# Designing a minibinder for Wolbachia RadC

The target is the DNA repair protein RadC from an unclassified Wolbachia.

Target sequence: MLDYLKVSIGSLNKENFRVIYMNKRYRLIAEDLQNFGTVDQTPIYVREIIRRALLIGSTSIVISHNHPSGDIQPSSSDMFLTRQLAEACKSIGIELIDHIIITFSSYFSFKENRLLLE

Starting minibinder: SLLMLMLRMVKRRLREAEEEGAISSEEERELVRQMDDAVRSGDYERAAELMSEVNVQAVLAIYLARLPREDDRRGRQ

In silico complex, binder last:
């Protein structure tokens, strides 16, 4: 019973943040899976993503994370993080391709919903 | 059960990824086997963690395969 309840989508899966670093031809360079804590957008996350991208020569990135609640809608924190990262990337010639929010039943693309910077 | 619903949903996602050429048939079968084995072992916490990771990998594989720039991995669209 308890183990069964532990497999429910929302309560057992913590948010995990994933950054996919690619070159300009969209070939994978690296993939980081790290606990930045909750996705409550802090300048530290943006700075660390940019630092890593520059170190390894990445020019195109995708970020993704899961919502344990099952809700695919981005939070205000997701929106702010995405905007801050997109602005930082643009200023230094790195393309933020997309931010993908993943649940078991679906996903949300910031790009498809016109939520990335123009 | 909820676990079995999750398993079916992730298997469907893997099938989609394979059908789009984002993963091979061999990769799909191996990941299905791993999830099935985890469920059979009775370690349901591990099984759920594996299903979550496999689902993320499948979604990202499909997404990356649909990017318009490269031909060898993403040219099937």
């Amino acid at each position: 019973m308890l183990d069964y309840l532990k497999v429910s989508i929302g309560s057992l899966n913590k948010e995990n943040f994933r950054v996919i670093y690619m070159n300009k031809r969209y070939r994978l360079i690296a993939e980081d899976l790290q606990n930045f804590g909750t996705v409550d957008q802090t300048p530290i996350y943006v700075r660390e993503i940019i630092r890593r991208a520059l170190l390894i020569g990445s020019t195109s990135i995708v970020i993704s994370h899961n919502h344990p609640s099952g809700d695919i809608q981005p939070s205000s924190s997701d929106m702010f993080l995405t905007r801050q990262l997109a602005e930082a990337c643009k200023s230094i010639g790195i393309e933020l391709i997309d931010h993908i929010i993943i649940t078991f039943s679906s996903y949300f693309s910031f790009k498809e919903n016109r939520l990335l910077l123009e | 059960s909820l676990l079995m619903l999750m398993l079916r949903m992730v298997k469907r996602r893997l099938r989609e990824a394979e059908e789009e050429g984002a993963i091979s048939s061999e990769e799909e079968r191996e990941l299905v086997r791993q999830m099935d084995d985890a469920v059979r072992s009775g370690d349901y916490e591990r099984a759920a963690e594996l299903m979550s990771e496999v689902n993320v990998q499948a979604v990202l594989a499909i997404y990356l395969a649909r990017l318009p720039r490269e031909d060898d991995r993403r040219g099937r669209q």

All structures and outcomes here are computed predictions, untested by experiment.

## Trial 1

Does p.Val10Phe with p.Arg74Met make a weaker or stronger partner for RadC? Much weaker, the prediction suggests. Binder Val10 rests against target Phe104, while binder Arg74 has no lasting contact. The variant cannot be placed reliably. A bulky ring may crowd Phe104, but neither substitution is tested alone.

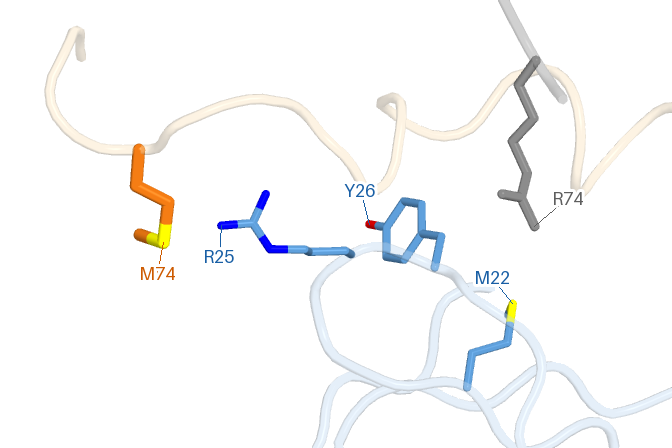
Here p.Arg74Met is overlaid on the earlier pose near target Met22, Arg25 and Tyr26, with the old side chain gray, the new orange and the target blue. Here and below, any dashes link polar atoms that lie close in one sampled model; the text follows the consensus of the predictions, so the two can differ.

## Trial 2

Would p.Leu60Phe tighten or loosen the grip? Loosen it, by prediction. In the binder's third helix, Leu60 fits against Ile20, Ser64 and Ile102 on the target's strands. Phenylalanine trades Ile102 for target Arg18 and Val62, and the binder shifts, suggesting that branched leucine fits this patch better than a flat ring.

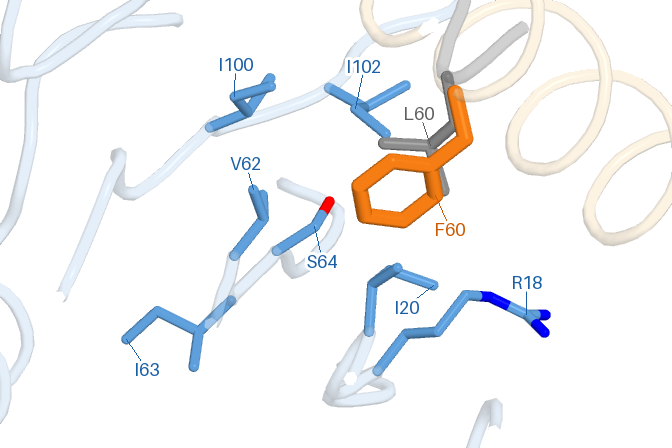
The p.Leu60Phe site is shown with target Arg18, Ile20, Val62, Ser64 and Ile102.

## Trial 3

If p.Glu53Leu and p.Tyr63Phe were the only changes, would binding stay the same? No, it is expected to decrease. Binder Glu53 loses its salt bridge to target Arg18. The binder's ring at 63 still meets target Val62 and Ile100, but without its hydroxyl cannot hydrogen-bond to target Asp98. The pose shifts, and either polar loss could be responsible.

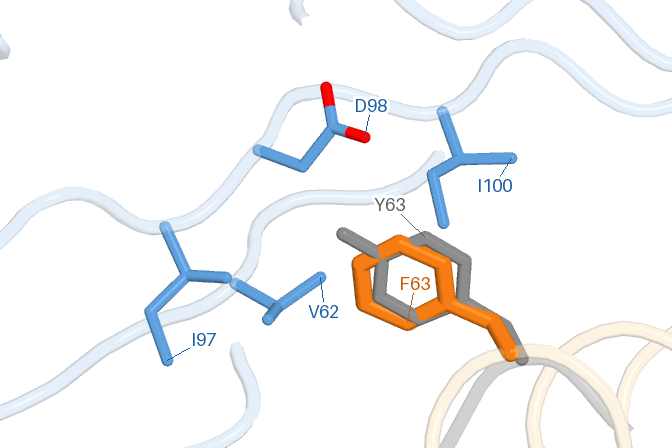
The p.Tyr63Phe site appears beside target Val62, Ile97, Asp98 and Ile100.

## Trial 4

What do p.Met6Phe and p.Asn55Asp do to binding? They impair it in the model. Binder position 6 keeps target Phe104 but loses target Ile9. Binder Asn55 hydrogen-bonds to the backbone of target Thr103 and leans on Phe104; aspartate only grazes both, perhaps because its side chain cannot donate a hydrogen bond. The binder also moves, losing its salt bridge to target Arg18.

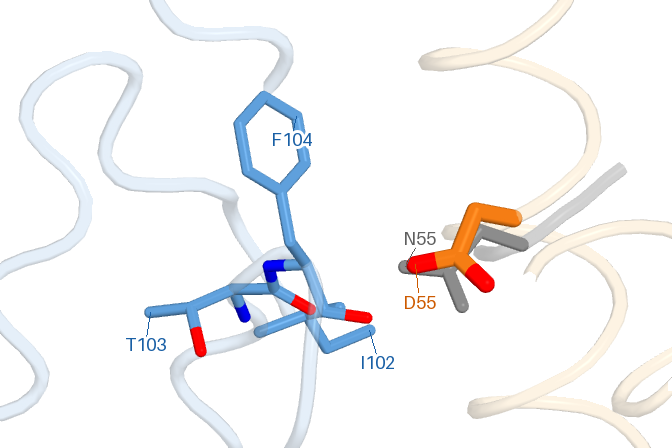
Target Ile102, Thr103 and Phe104 surround p.Asn55Asp.

## Trial 5

Is p.Arg12Ser with p.Asn55Ile better, worse or the same for binding? Far worse, as computed, with no dependable pose. Binder Arg12 has no regular target partner, so suspicion falls on isoleucine, which cannot reproduce the bond to target Thr103. The paired change leaves that unproven.

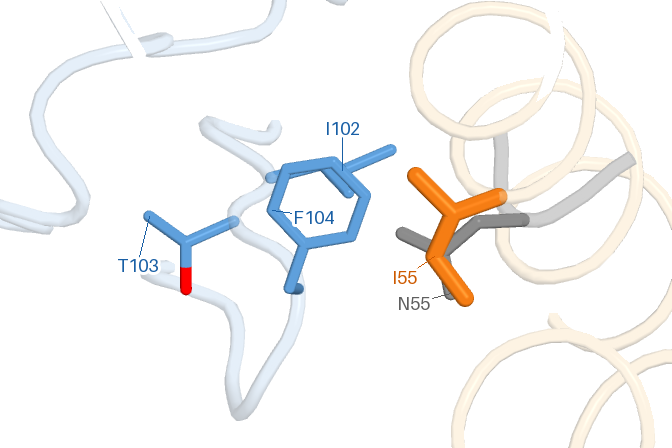
Target Ile102, Thr103 and Phe104 are drawn around p.Asn55Ile.

## Trial 6

Does p.Met9Tyr with p.Arg13Trp make a weaker or stronger partner? Stronger, the prediction indicates. In the binder's first helix, Tyr9 touches target Phe104 and Ser105, as methionine does. Binder Arg13 hydrogen-bonds to the Ser105 backbone, whereas Trp13 bonds to the Phe104 backbone and lies against target Ser105 and Ser106.

Tryptophan offers both a hydrogen-bond donor and a broad face, which plausibly suits this loop. The pose adjusts, adding contacts such as binder Tyr63 with target Tyr107. This variant replaces the starting design as the parent, on which further substitutions are made.

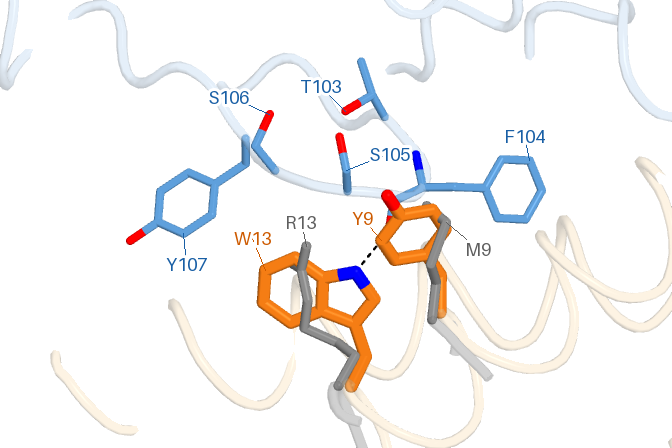
Both p.Met9Tyr and p.Arg13Trp are shown along target Thr103 through Tyr107.

## Trial 7

Would p.Glu49Ser with p.Arg66Pro tighten or loosen the grip? Loosen it greatly, according to the model, which finds no trustworthy pose. Serine cannot keep binder Glu49's salt bridge to target Lys14. Binder Arg66 only brushes target Tyr107, but proline there could disrupt the third helix, which carries much of the interface.

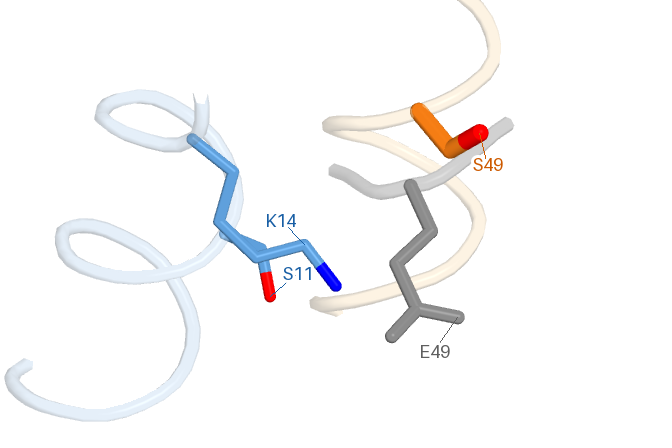
Overlaid on the earlier pose, p.Glu49Ser appears near target Ser11 and Lys14.

## Trial 8

If p.Asn55Gln were the only difference from the parent, would binding hold steady? No, predicted binding falls sharply. Glutamine preserves the bond to target Thr103 and contact with target Phe104, and adds target Ile102, while binder Tyr63 loses target Tyr107. These contacts hardly explain so large a drop; the longer side chain may fit awkwardly.

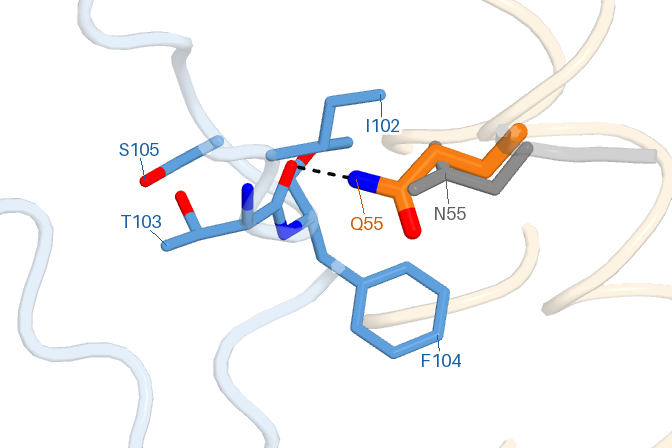
The p.Asn55Gln site is drawn with target Ile102 through Ser105.

## Trial 9

How do p.Met6Tyr and p.Ala48Val affect binding? They weaken it, by prediction. Binder position 6 keeps target Phe104 but exchanges target Leu12 for Ile9, while binder position 48 stays against Leu12. Some contacts form elsewhere and others vanish, including binder Val10 with Phe104. The added bulk may disturb neighboring packing.

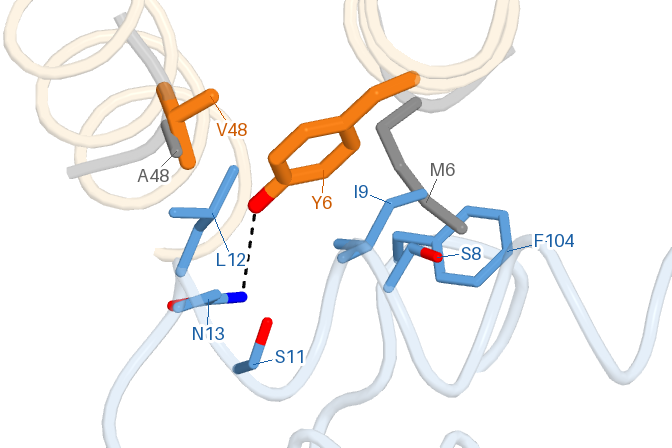
Target Ile9, Leu12, Asn13 and Phe104 accompany p.Met6Tyr and p.Ala48Val.

## Trial 10

Is p.Met6Arg with p.Glu49Asp better than the parent, worse or the same? Better, as modelled. In a shifted pose, binder Arg6 keeps target Phe104, gives up target Leu12 and hydrogen-bonds to the backbone of target Pro68. The binder's shorter Asp49 loses the salt bridge to target Lys14. Arginine's long stem and polar tip may outweigh that loss, though the effects cannot be separated. Both substitutions carry forward.

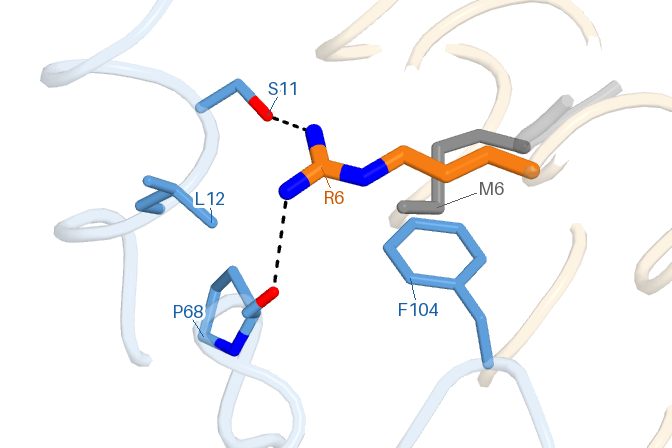
The p.Met6Arg site appears with target Ser11, Leu12, Pro68 and Phe104.

## Trial 11

Does p.Pro68Arg make the binder a weaker or stronger partner? Stronger, it appears from the prediction. The binder's own Pro68 scarcely reaches target Tyr26. Arginine hydrogen-bonds to that residue's backbone and lies against both it and target Arg27, despite the latter's like charge.

Binder Asp71 and Asp72 also gain salt bridges to target Arg25, although contacts with target Val62 and Met22 are trimmed. Removing proline may let the end of the helix settle against this loop. Arg68 joins the parent.

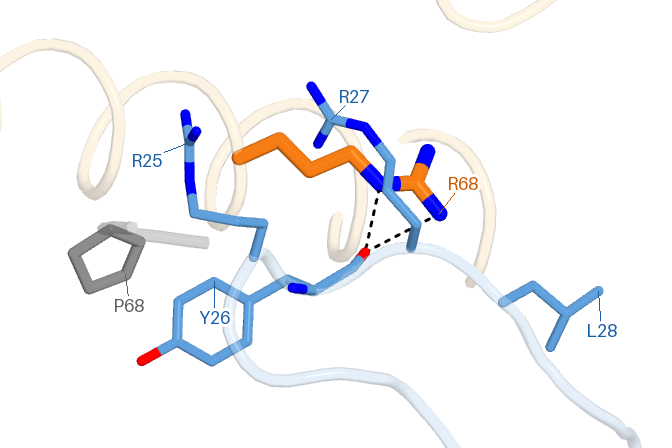
With the old binder overlaid on the new pose, p.Pro68Arg is shown beside target Arg25 through Leu28.

## Trial 12

Would p.Asn55Gly tighten or loosen the grip? Loosen it severely, the model says. Glycine has no side chain to bond with target Thr103 or rest on target Phe104, and it may destabilize the helix. Binder Leu5 gains contact with Phe104 while binder Val10 loses it.

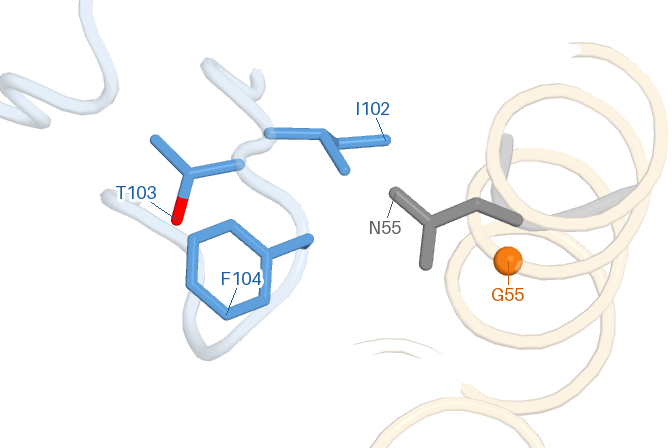
Target Ile102, Thr103 and Phe104 frame p.Asn55Gly.

## Trial 13

With only p.Arg6Lys and p.Tyr9Thr changed, would binding remain the same? No, a large decrease is predicted. Both binder positions still meet target Phe104, but Thr9 lacks tyrosine's contact with target Ser105, and binder Leu64 leaves target Met22. Threonine's short reach and poor fit in helices may matter, though lysine could contribute.

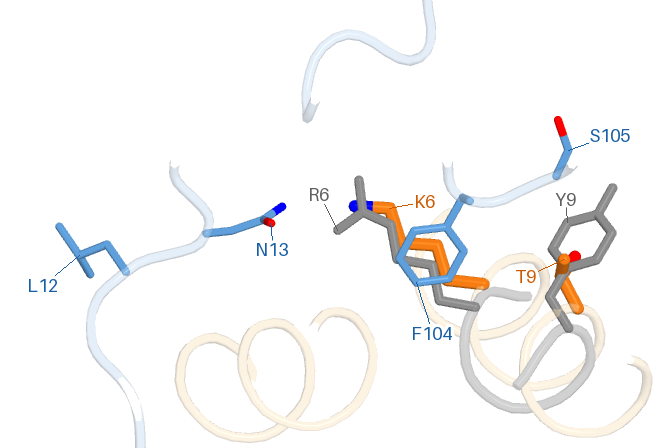
Target Leu12, Asn13, Phe104 and Ser105 are shown with p.Arg6Lys and p.Tyr9Thr.

## Trial 14

What happens to binding with p.Tyr9Thr and p.Val10Arg? It is badly impaired in the prediction. Binder Thr9 now only skims target Phe104 and Ser105. Binder Arg10 keeps valine's contact with Phe104 and bonds to its backbone, but binder Trp13 loses its own bond there. Threonine is shared with the previous trial, which implicates it without isolating it.

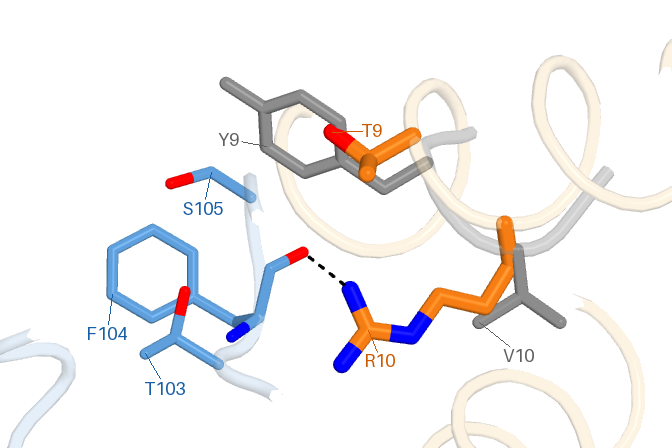
Both p.Tyr9Thr and p.Val10Arg appear beside target Thr103, Phe104 and Ser105.

## Trial 15

Is p.Arg6Leu with p.Trp13Asn better, worse or the same? Much worse for computed binding. The pose moves, and binder Leu6 touches target Leu12 as well as Phe104. Binder Asn13 retains the bond to the Phe104 backbone but loses tryptophan's packing against target Ser105 and Ser106, suggesting that the hydrogen bond alone is not enough. Losing Arg6 may also cost something.

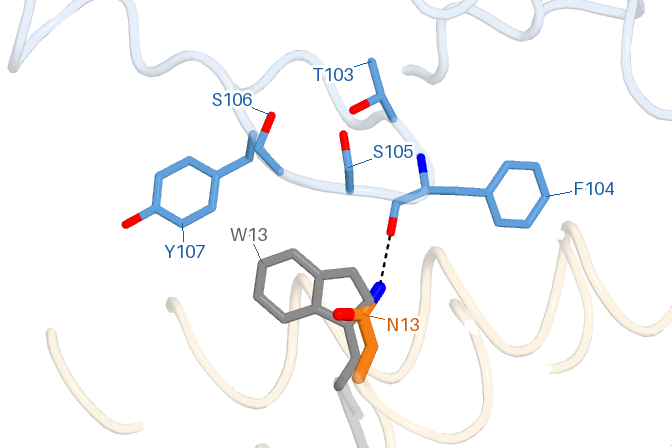
The p.Trp13Asn site is drawn along target Thr103 through Tyr107.

## Trial 16

Does p.Asp49His with p.Ser52Gln make a weaker or stronger partner? Apparently neither, by prediction. Binder Asp49 rests on target Ser11, which histidine merely brushes. Binder position 52 makes only glancing contacts either way, including target Asn66 and Phe104. Both sites seem peripheral here, and the parent is kept.

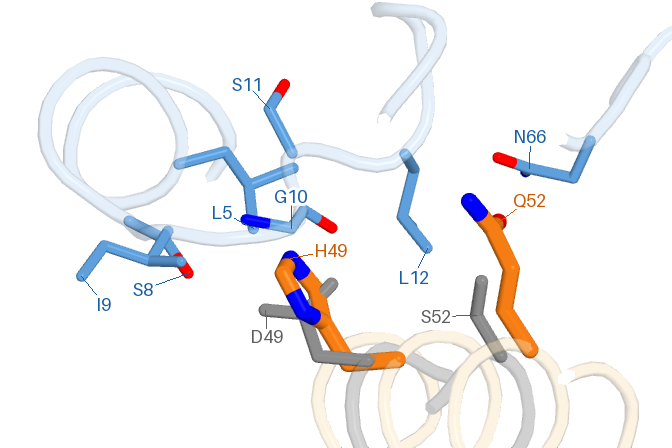
Target Ser8, Ser11, Leu12 and Asn66 appear near p.Asp49His and p.Ser52Gln.

## Trial 17

Would p.Tyr9Met tighten or loosen the grip? Likely neither, as modelled. Restoring the binder's original methionine preserves contact with target Phe104 and Ser105, so reach seems more important than a ring. This hints that Trp13 supplies most of the gain in trial 6, although the parent has since changed. Tyr9 stays.

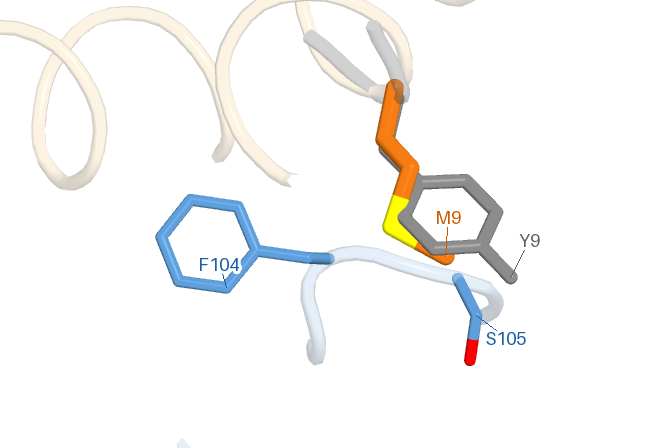
Target Phe104 and Ser105 are shown beside p.Tyr9Met.

## What RadC wants from a binder

The best design comes from trial 11 and is predicted to bind far better than the start. It carries p.Met6Arg, p.Met9Tyr, p.Arg13Trp, p.Glu49Asp and p.Pro68Arg.

Final sequence: SLLMLRLRYVKRWLREAEEEGAISSEEERELVRQMDDAVRSGDYERAADLMSEVNVQAVLAIYLARLRREDDRRGRQ

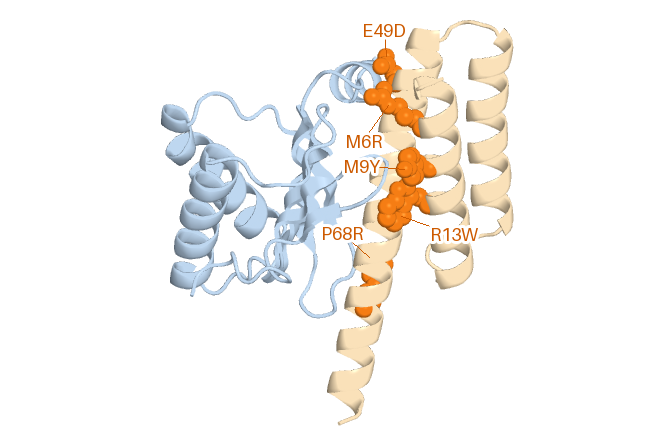
The final complex shows the target in pale blue and the binder in pale orange, with side chains that differ from the start as orange spheres.

The predictions favor a binder that closely surrounds the target's Phe104 loop. That means Asn55, whose replacements all fare worse, a broad donor such as Trp13, a compact Val10, and tyrosine or methionine at position 9. Arg6 is favored too, though never tested alone.

Across the target's strands, the favored design uses hydrophobic binder residues Val56, Val59, Leu60 and Leu64, flanked by Glu53 pairing with target Arg18 and Tyr63 bonding to target Asp98. Farther along, binder Arg68 reaches the backbone of target Tyr26, while binder Asp71 and Asp72 meet target Arg25.

The predictions argue against replacing binder Asn55 or putting phenylalanine at 60. Paired substitutions add more tentative warnings against rings at binder position 6, threonine at 9, bulk at 10 and proline within the third helix.